Biochemist: The target is a Knr4/Smi1-like domain-containing protein from Prevotellaceae: MDFQVLSKAKADIHSIEQELSVSIPADYKAFLIEHNGICTENTIVRIEAIEEETLLNVLFGSDPQLNRALTLEYWNTEYKDDIPESALLIGDFQDGGFLLLIPAGNDKGVYYYDHAYTFESSDDDGNTYFLADTFDAFINSLK

The starting nanobody is: EVQLVESGGGVVQPGGSLRLSCVASRISSGLHLMAWYRQTPGNQRDWLATIFKSGDSLYADSVKGRFTVSRDNAKNTVYLQMNSLRPEDTALYYCRDNVHGYWGQGTLVTVSS

Predicted starting complex, target first:
């Protein structure tokens, strides 16, 4: 996967967890510490349930110097009432969908989340599709 | 290969209620992420609701407050409780496995006086 890192600052995991009231799983935490957000242009993600491919755009970072649209805090605050309570929006796709992480429990996994306002062909829907069991499984599946 | 079968559709008056069921068979590991859709003639299928394995649920704005999705994991069954039905809810209703993409055959709901 070819990408550019969004911020040279070290992600403050404790601050993120406090502000968003979430527990970040160890694999995603390690990624955030190593790369405080990324952007990519040609990374293909396959959505098996619809037999389609989309392009990853951004994995969000946490840095006051970043444009807020590239941050975990902005999107998770804006969409708090639209996603499951324990869920975390961790990135987006070029088609405007989100990458959703549920860190623990029966629903643990990584999902494609279409929040109903992104596509002309969207029929007033937030379609949700399963992508991977863990953040590492998702990242390791990318071409 | 998983087979999904919807049932519980029928004719109901405006303001009425119906409960749809979606039963999975030929399943080896239980149901995971499931969803309900509906379709009117000549249109794409519209998403209505998503239900996670835990029972946590998301709803389209058009049905929020009127429709409730639920599940019985022991029976490999997902339900859609539809209340305060309106003529515009007339459609063919489908359940879907949003991990693998399997569809049921649909069950028809008609809301008319």
């Amino acid at each position: 996967m070819d990408f550019q890192v969004l911020s040279k600052a070290k992600a403050d995991i404790h601050s993120i967890e406090q502000e968003l009231s979430v527990s970040i799983p160890a694999d995603y935490k390690a990624f955030l510490i190593e790369h405080n957000g990324i952007c990519t242009e040609n990374t293909i993600v396959r959505i098996e349930a619809i037999e389609e491919e989309t392009l990853l755009n951004v994995l969000f970072g946490s840095d006051p110097q970043l444009n807020r649209a590239l941050t975990l805090e902005y999107w998770n605050t804006e969409y708090k009432d639209d996603i499951p309570e324990s869920a975390l929006l961790i990135g987006d796709f070029q088609d405007g969908g989100f990458l959703l992480l549920i860190p623990a429990g029966n629903d643990k996994g990584v999902y494609y989340y279409d929040h109903a306002y992104t596509f002309e062909s969207s029929d007033d829907d937030g379609n949700t599709y399963f992508l991977a069991d863990t953040f590492d499984a998702f990242i390791n599946s990318l071409k | 290969e998983v087979q999904l079968v919807e049932s519980g559709g029928g004719v109901v008056q405006p303001g009425g209620s119906l409960r749809l069921s979606c039963v999975a068979s030929r399943i080896s590991s239980g149901l995971h992420l499931m969803a309900w859709y509906r379709q009117t003639p000549g249109n794409q299928r519209d998403w209505l609701a998503t239900i996670f394995k835990s029972g946590d649920s998301l709803y389209a704005d058009s049905v929020k407050g009127r429709f409730t999705v639920s599940r019985d994991n022991a029976k490999n069954t997902v339900y859609l409780q539809m209340n305060s039905l309106r003529p515009e809810d007339t459609a063919l209703y489908y359940c879907r496995d949003n991990v693998h993409g399997y569809w049921g055959q649909g069950t028809l709901v008609t809301v008319s006086s």

Structural biologist: All the structures are computer models, and the effects on binding are predicted from them rather than measured.

Biochemist: Numbering the nanobody sequentially, the first candidate changes His32 to Lys in CDR1. What happens?

Structural biologist: Predicted affinity is essentially unchanged, so the mutation is not kept. Histidine rests against target Tyr111 and Phe130, whereas lysine forms a salt bridge with target Asp133. The new charge pair may simply offset the lost packing.

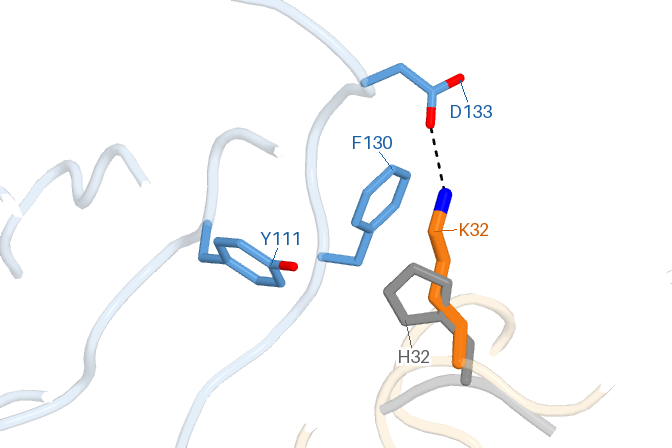
His32 to Lys, with the old side chain gray, the new one orange, and target Tyr111, Phe130 and Asp133 blue. Throughout, dashed lines are the polar contacts of just the one model drawn; the description keeps to bonds found in a majority of the models.

Biochemist: What about Lys53 to Ile in CDR2, with Gly101 to Asp in CDR3?

Structural biologist: Predicted affinity decreases sharply. Originally, the Lys53 backbone hydrogen-bonds to target Asp107, and Gly101 grazes target Ala49. The variant cannot be placed reliably, so its contacts are unknown. Removing a positive charge and adding a negative one may suit this acidic surface poorly.

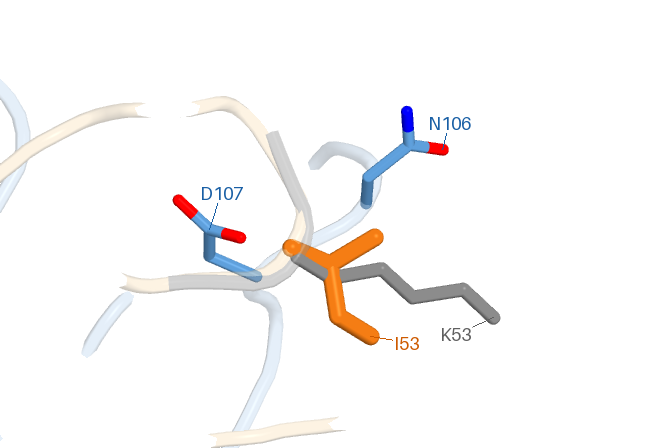
Lys53 to Ile, beside target Asn106 and Asp107.

Biochemist: And Phe52 to Trp in CDR2?

Structural biologist: Predicted affinity increases, and this becomes the working design. Both rings lie against target Pro84, Ile102, Asp107, Tyr111 and Thr128. The larger indole probably fills this partly hydrophobic site better, although binder His32 loses touch with target Phe130.

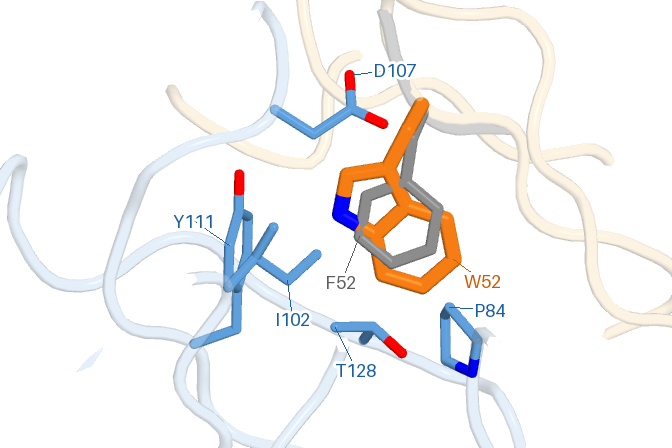
Phe52 to Trp, among target Pro84, Ile102, Asp107, Tyr111 and Thr128.

Biochemist: On that background, how does His32 to Lys fare with His100 to Tyr in CDR3?

Structural biologist: The pair is computed to be favorable, and both join the working design. Where histidine leaned on target Tyr111, lysine meets target Phe130 and hydrogen-bonds to the backbone of target Lys108. Binder position 100 only brushes target Glu48 and Ala49, before and after. The lysine contacts may help, but neither mutation is isolated on this background.

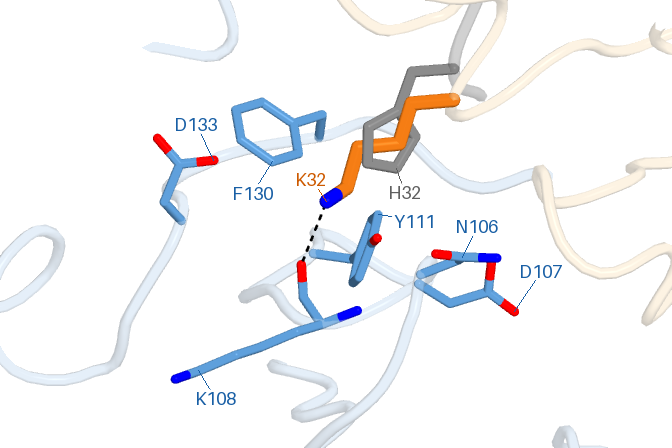
His32 to Lys, near target Lys108, Tyr111, Phe130 and Asp133.

Biochemist: What does Ser54 to Phe do in CDR2?

Structural biologist: It is computed to be strongly unfavorable. Serine hydrogen-bonds to target Asp107 through both backbone and hydroxyl. Phenylalanine keeps the backbone bond and lies against target Asn106 and Asp107, while binder Lys53 loses contact with that asparagine. Ring packing apparently cannot replace a small hydrogen-bond donor beside a carboxylate.

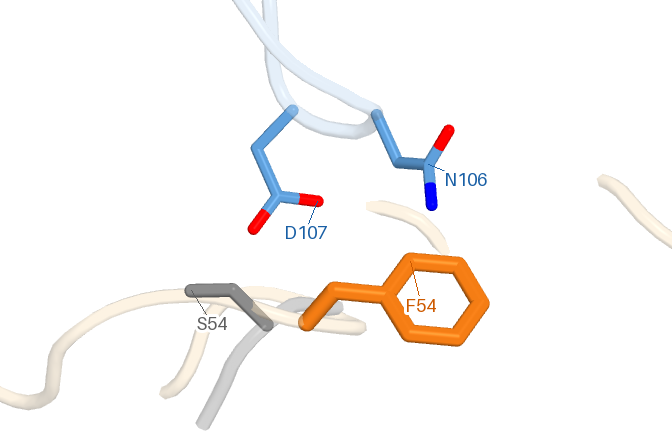
Ser54 to Phe, beside target Asn106 and Asp107.

Biochemist: The next candidate combines Asp56 to His in CDR2 with Gly101 to Tyr.

Structural biologist: Predicted affinity decreases greatly. His56 removes a like-charge pairing with target Asp107 and touches target Pro84. Tyr101 reaches across target Ala49, Ile50 and Glu51. Elsewhere, binder Tyr37 trades packing against target Asn127 for a hydrogen bond to target Tyr129, while binder Leu33 and Lys53 lose target Phe130 and Asn106, respectively. The new contacts may come at the expense of the overall fit.

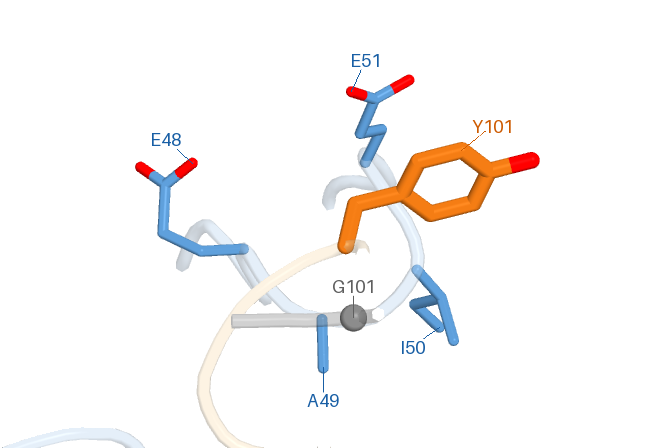
Gly101 to Tyr, alongside target Glu48, Ala49, Ile50 and Glu51.

Biochemist: How about Ser54 to Tyr together with Asp56 to Tyr?

Structural biologist: That is computed to be highly unfavorable. No dependable binding arrangement emerges. Both original residues sit by target Asp107, so I suspect that two bulky rings crowd this loop while sacrificing the serine's side-chain hydrogen bond.

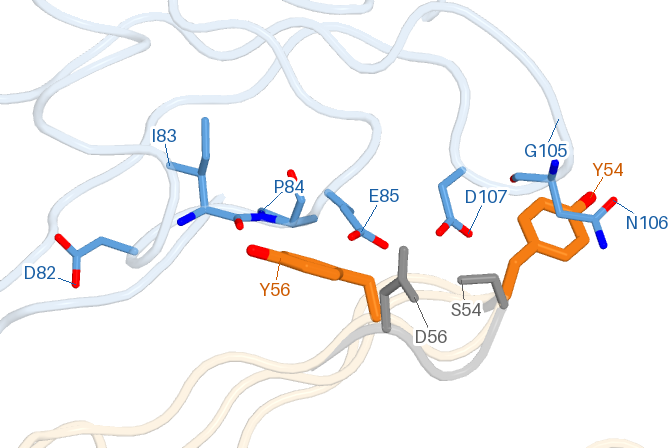
Ser54 to Tyr and Asp56 to Tyr, overlaid on the earlier design's pose near target Pro84, Asn106 and Asp107.

Biochemist: And Tyr100 to Lys?

Structural biologist: Predicted affinity holds about level, so tyrosine stays. Lysine replaces glancing contact with target Glu48 and Ala49 by a salt bridge to that glutamate. Such a pair may gain little because water already solvates both charges well.

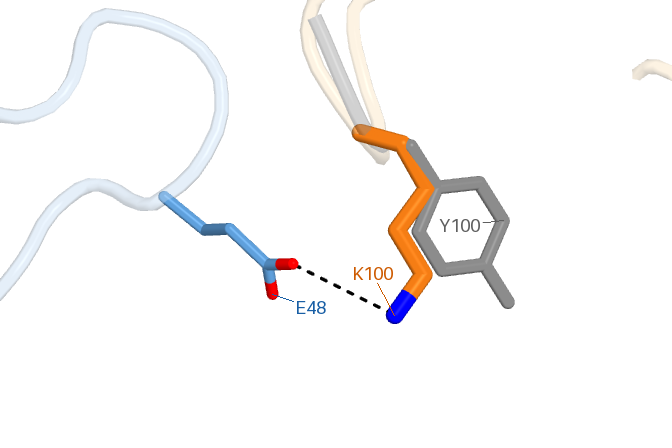
Tyr100 to Lys, with target Glu48.

Biochemist: What follows from Ser54 to Tyr with Asn98 to Arg in CDR3?

Structural biologist: A large decrease in predicted affinity. Asn98 normally hydrogen-bonds to the backbone of target Thr128, rests on target Tyr129 and pairs backbone to backbone with target Phe130. The variant's placement is uncertain. Long arginine may disrupt that close fit, though losing Ser54 could be enough by itself.

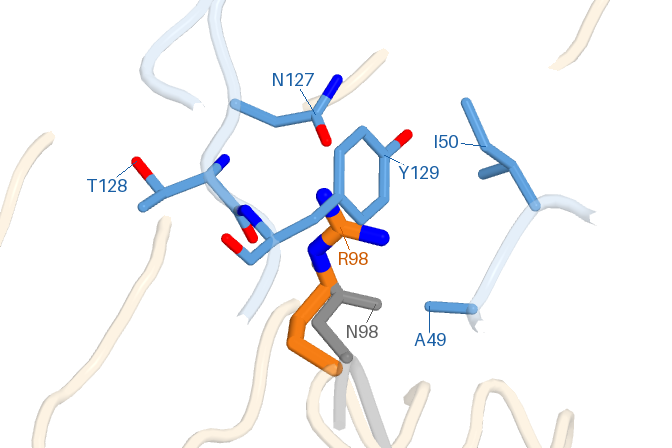
Asn98 to Arg, overlaid on the earlier design's pose near target Ala49, Ile50, Asn127, Thr128 and Tyr129.

Biochemist: What about Asp56 to Pro alone?

Structural biologist: Predicted affinity decreases. Proline removes the negative charge near target Asp107 and meets target Pro84, but binder Leu33 and Lys53 again lose target Phe130 and Asn106. Its rigid backbone may reshape CDR2 enough to outweigh any relief from repulsion.

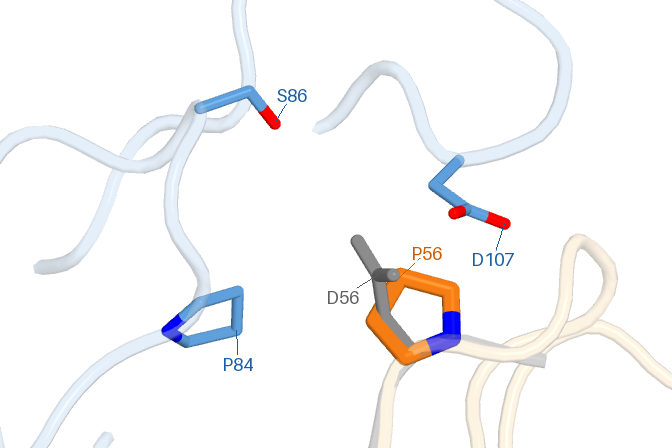
Asp56 to Pro, near target Pro84, Ser86 and Asp107.

Biochemist: Also in CDR2, how do Thr50 to Gly and Ser54 to Gly fare?

Structural biologist: Together they are computed to be very unfavorable. Thr50 only skims target Asn127 and Thr128, while Ser54 offers its hydroxyl to target Asp107. Glycines remove both side chains and could loosen the loop, but there is no trustworthy model of the complex to confirm this.

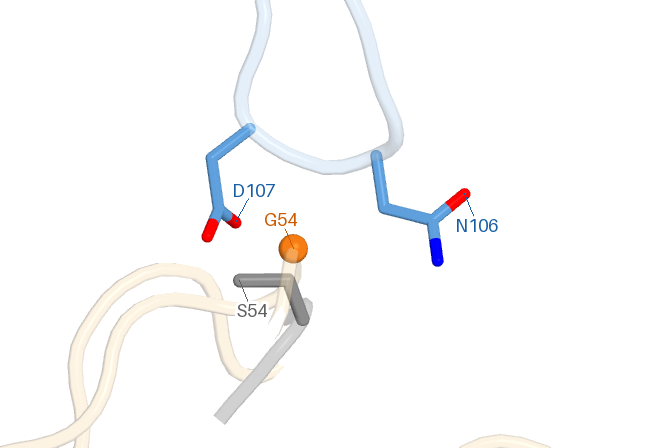
Ser54 to Gly, beside target Asn106 and Asp107.

Biochemist: Next come Gly30 to Asp in CDR1 and Tyr59 to Val in CDR2.

Structural biologist: Predicted affinity increases, and the working design takes both. Neither position makes steady contact with the target before or after, so the contacts do not explain the gain.

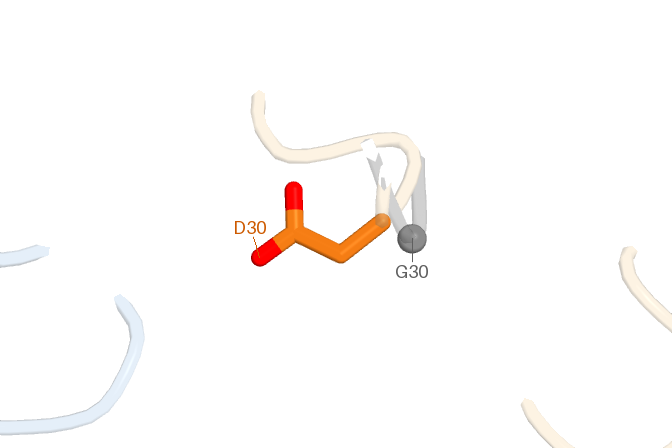
Gly30 to Asp, with no target residue close enough to be drawn.

Biochemist: What happens with Lys32 to Leu and Gly101 to Asn?

Structural biologist: This candidate is computed to be unfavorable. Leucine preserves packing against target Asp107 and Phe130, but cannot make lysine's hydrogen bond to the backbone of target Lys108. Asn101 settles against target Ala49, hydrogen-bonding to its backbone and to target Glu51. Losing either lysine's bond or glycine's conformational freedom might outweigh those additions.

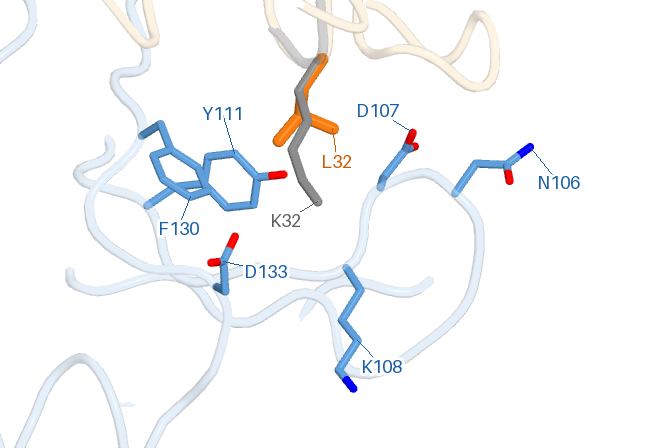
Lys32 to Leu, near target Asp107, Lys108 and Phe130.

Biochemist: And Lys32 to Arg with Leu58 to Met in CDR2?

Structural biologist: Here predicted affinity decreases. Arginine keeps target Phe130 but exchanges the target Asp107 and Lys108 contacts for a salt bridge with Asp133. Methionine keeps target Pro84, leaves Ile83 and reaches Tyr113 and Gly126. Binder Ser62 gains a backbone hydrogen bond to target Asp124, and binder Lys53 loses target Asn106. Lysine and branched leucine may fit better, but their effects cannot be separated.

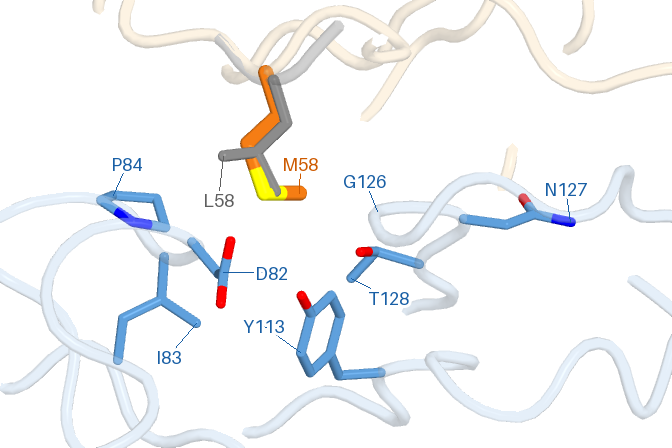
Leu58 to Met, among target Ile83, Pro84, Tyr113 and Gly126.

Biochemist: In CDR3, what about Val99 to Leu with Gly101 to Ala?

Structural biologist: Predicted affinity decreases steeply. Leucine contacts target Phe130 just as valine does, and alanine turns a faint touch on target Ala49 into packing against Ala49 and Glu51. These contacts do not account for the drop, though extra bulk might strain the loop.

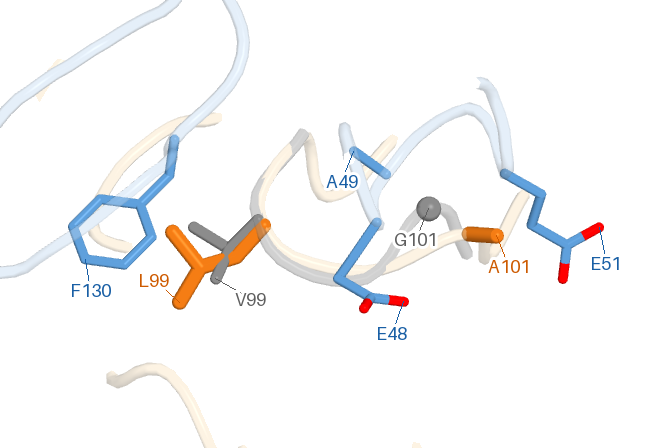
Val99 to Leu and Gly101 to Ala, with target Glu48, Ala49, Glu51 and Phe130.

Biochemist: How does Lys32 to Arg do with Leu33 to Asp in CDR1?

Structural biologist: The combination is computed to be strongly unfavorable. In the working design, Lys32 engages target Asp107, Lys108 and Phe130, and Leu33 nestles against target Tyr111, Thr128, Tyr129 and Phe130. The variant has no reliable placement, but burying a carboxylate against that aromatic patch would probably be costly. Arginine may contribute too.

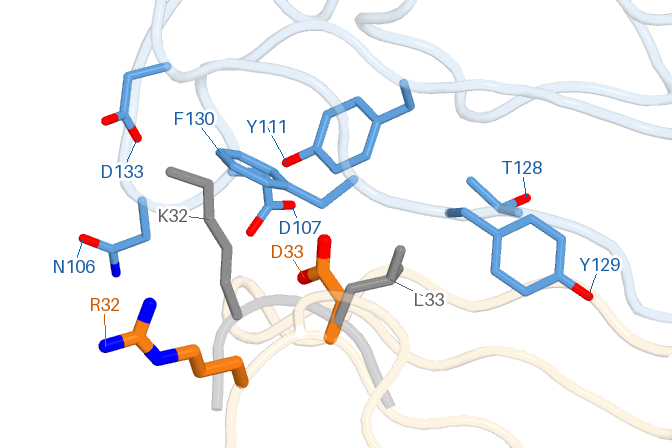
Lys32 to Arg and Leu33 to Asp, overlaid on the earlier design's pose near target Tyr111, Tyr129, Phe130 and Asp133.

Biochemist: Which design comes out best overall?

Structural biologist: The one carrying Gly30 to Asp, His32 to Lys, Phe52 to Trp, Tyr59 to Val and His100 to Tyr. Its predicted affinity increases greatly over the start, and its interface is modelled with confidence: EVQLVESGGGVVQPGGSLRLSCVASRISSDLKLMAWYRQTPGNQRDWLATIWKSGDSLVADSVKGRFTVSRDNAKNTVYLQMNSLRPEDTALYYCRDNVYGYWGQGTLVTVSS

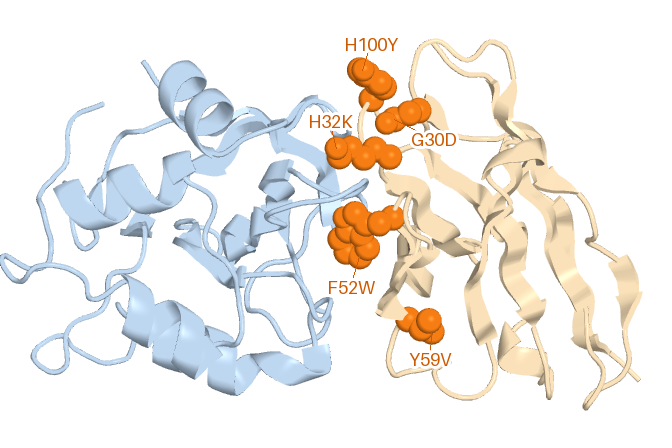
The final complex, with the target pale blue, the binder pale orange and side chains that differ from the start as orange spheres.

Biochemist: So what does this target want from a binder?

Structural biologist: The predictions favor hydrophobic side chains over its strands and neighboring loops. That means a large aromatic, Trp52, against target Pro84, Ile102 and Tyr111, plus aliphatic Leu33 and Val99 around target Phe130 and Leu58 on target Ile83 and Pro84. The binder's framework Trp47 covers target Asp125 through Asn127, though no candidate varies it.

Around these, the favored design has closely fitted hydrogen bonds. Small, polar Ser54 and the Lys53 backbone hold target Asp107, while binder Lys32, Arg96 and Asn98 engage the target backbone at Lys108, Ala49 and the Thr128 to Phe130 strand, respectively.

On the binder, the predictions argue against a bulky ring at 54 and proline at 56. Less certainly, since those mutations come paired, they disfavor charge at 33 and replacing Asn98 or Gly101. They give no reason to trade the existing packing and hydrogen bonds for extra salt bridges.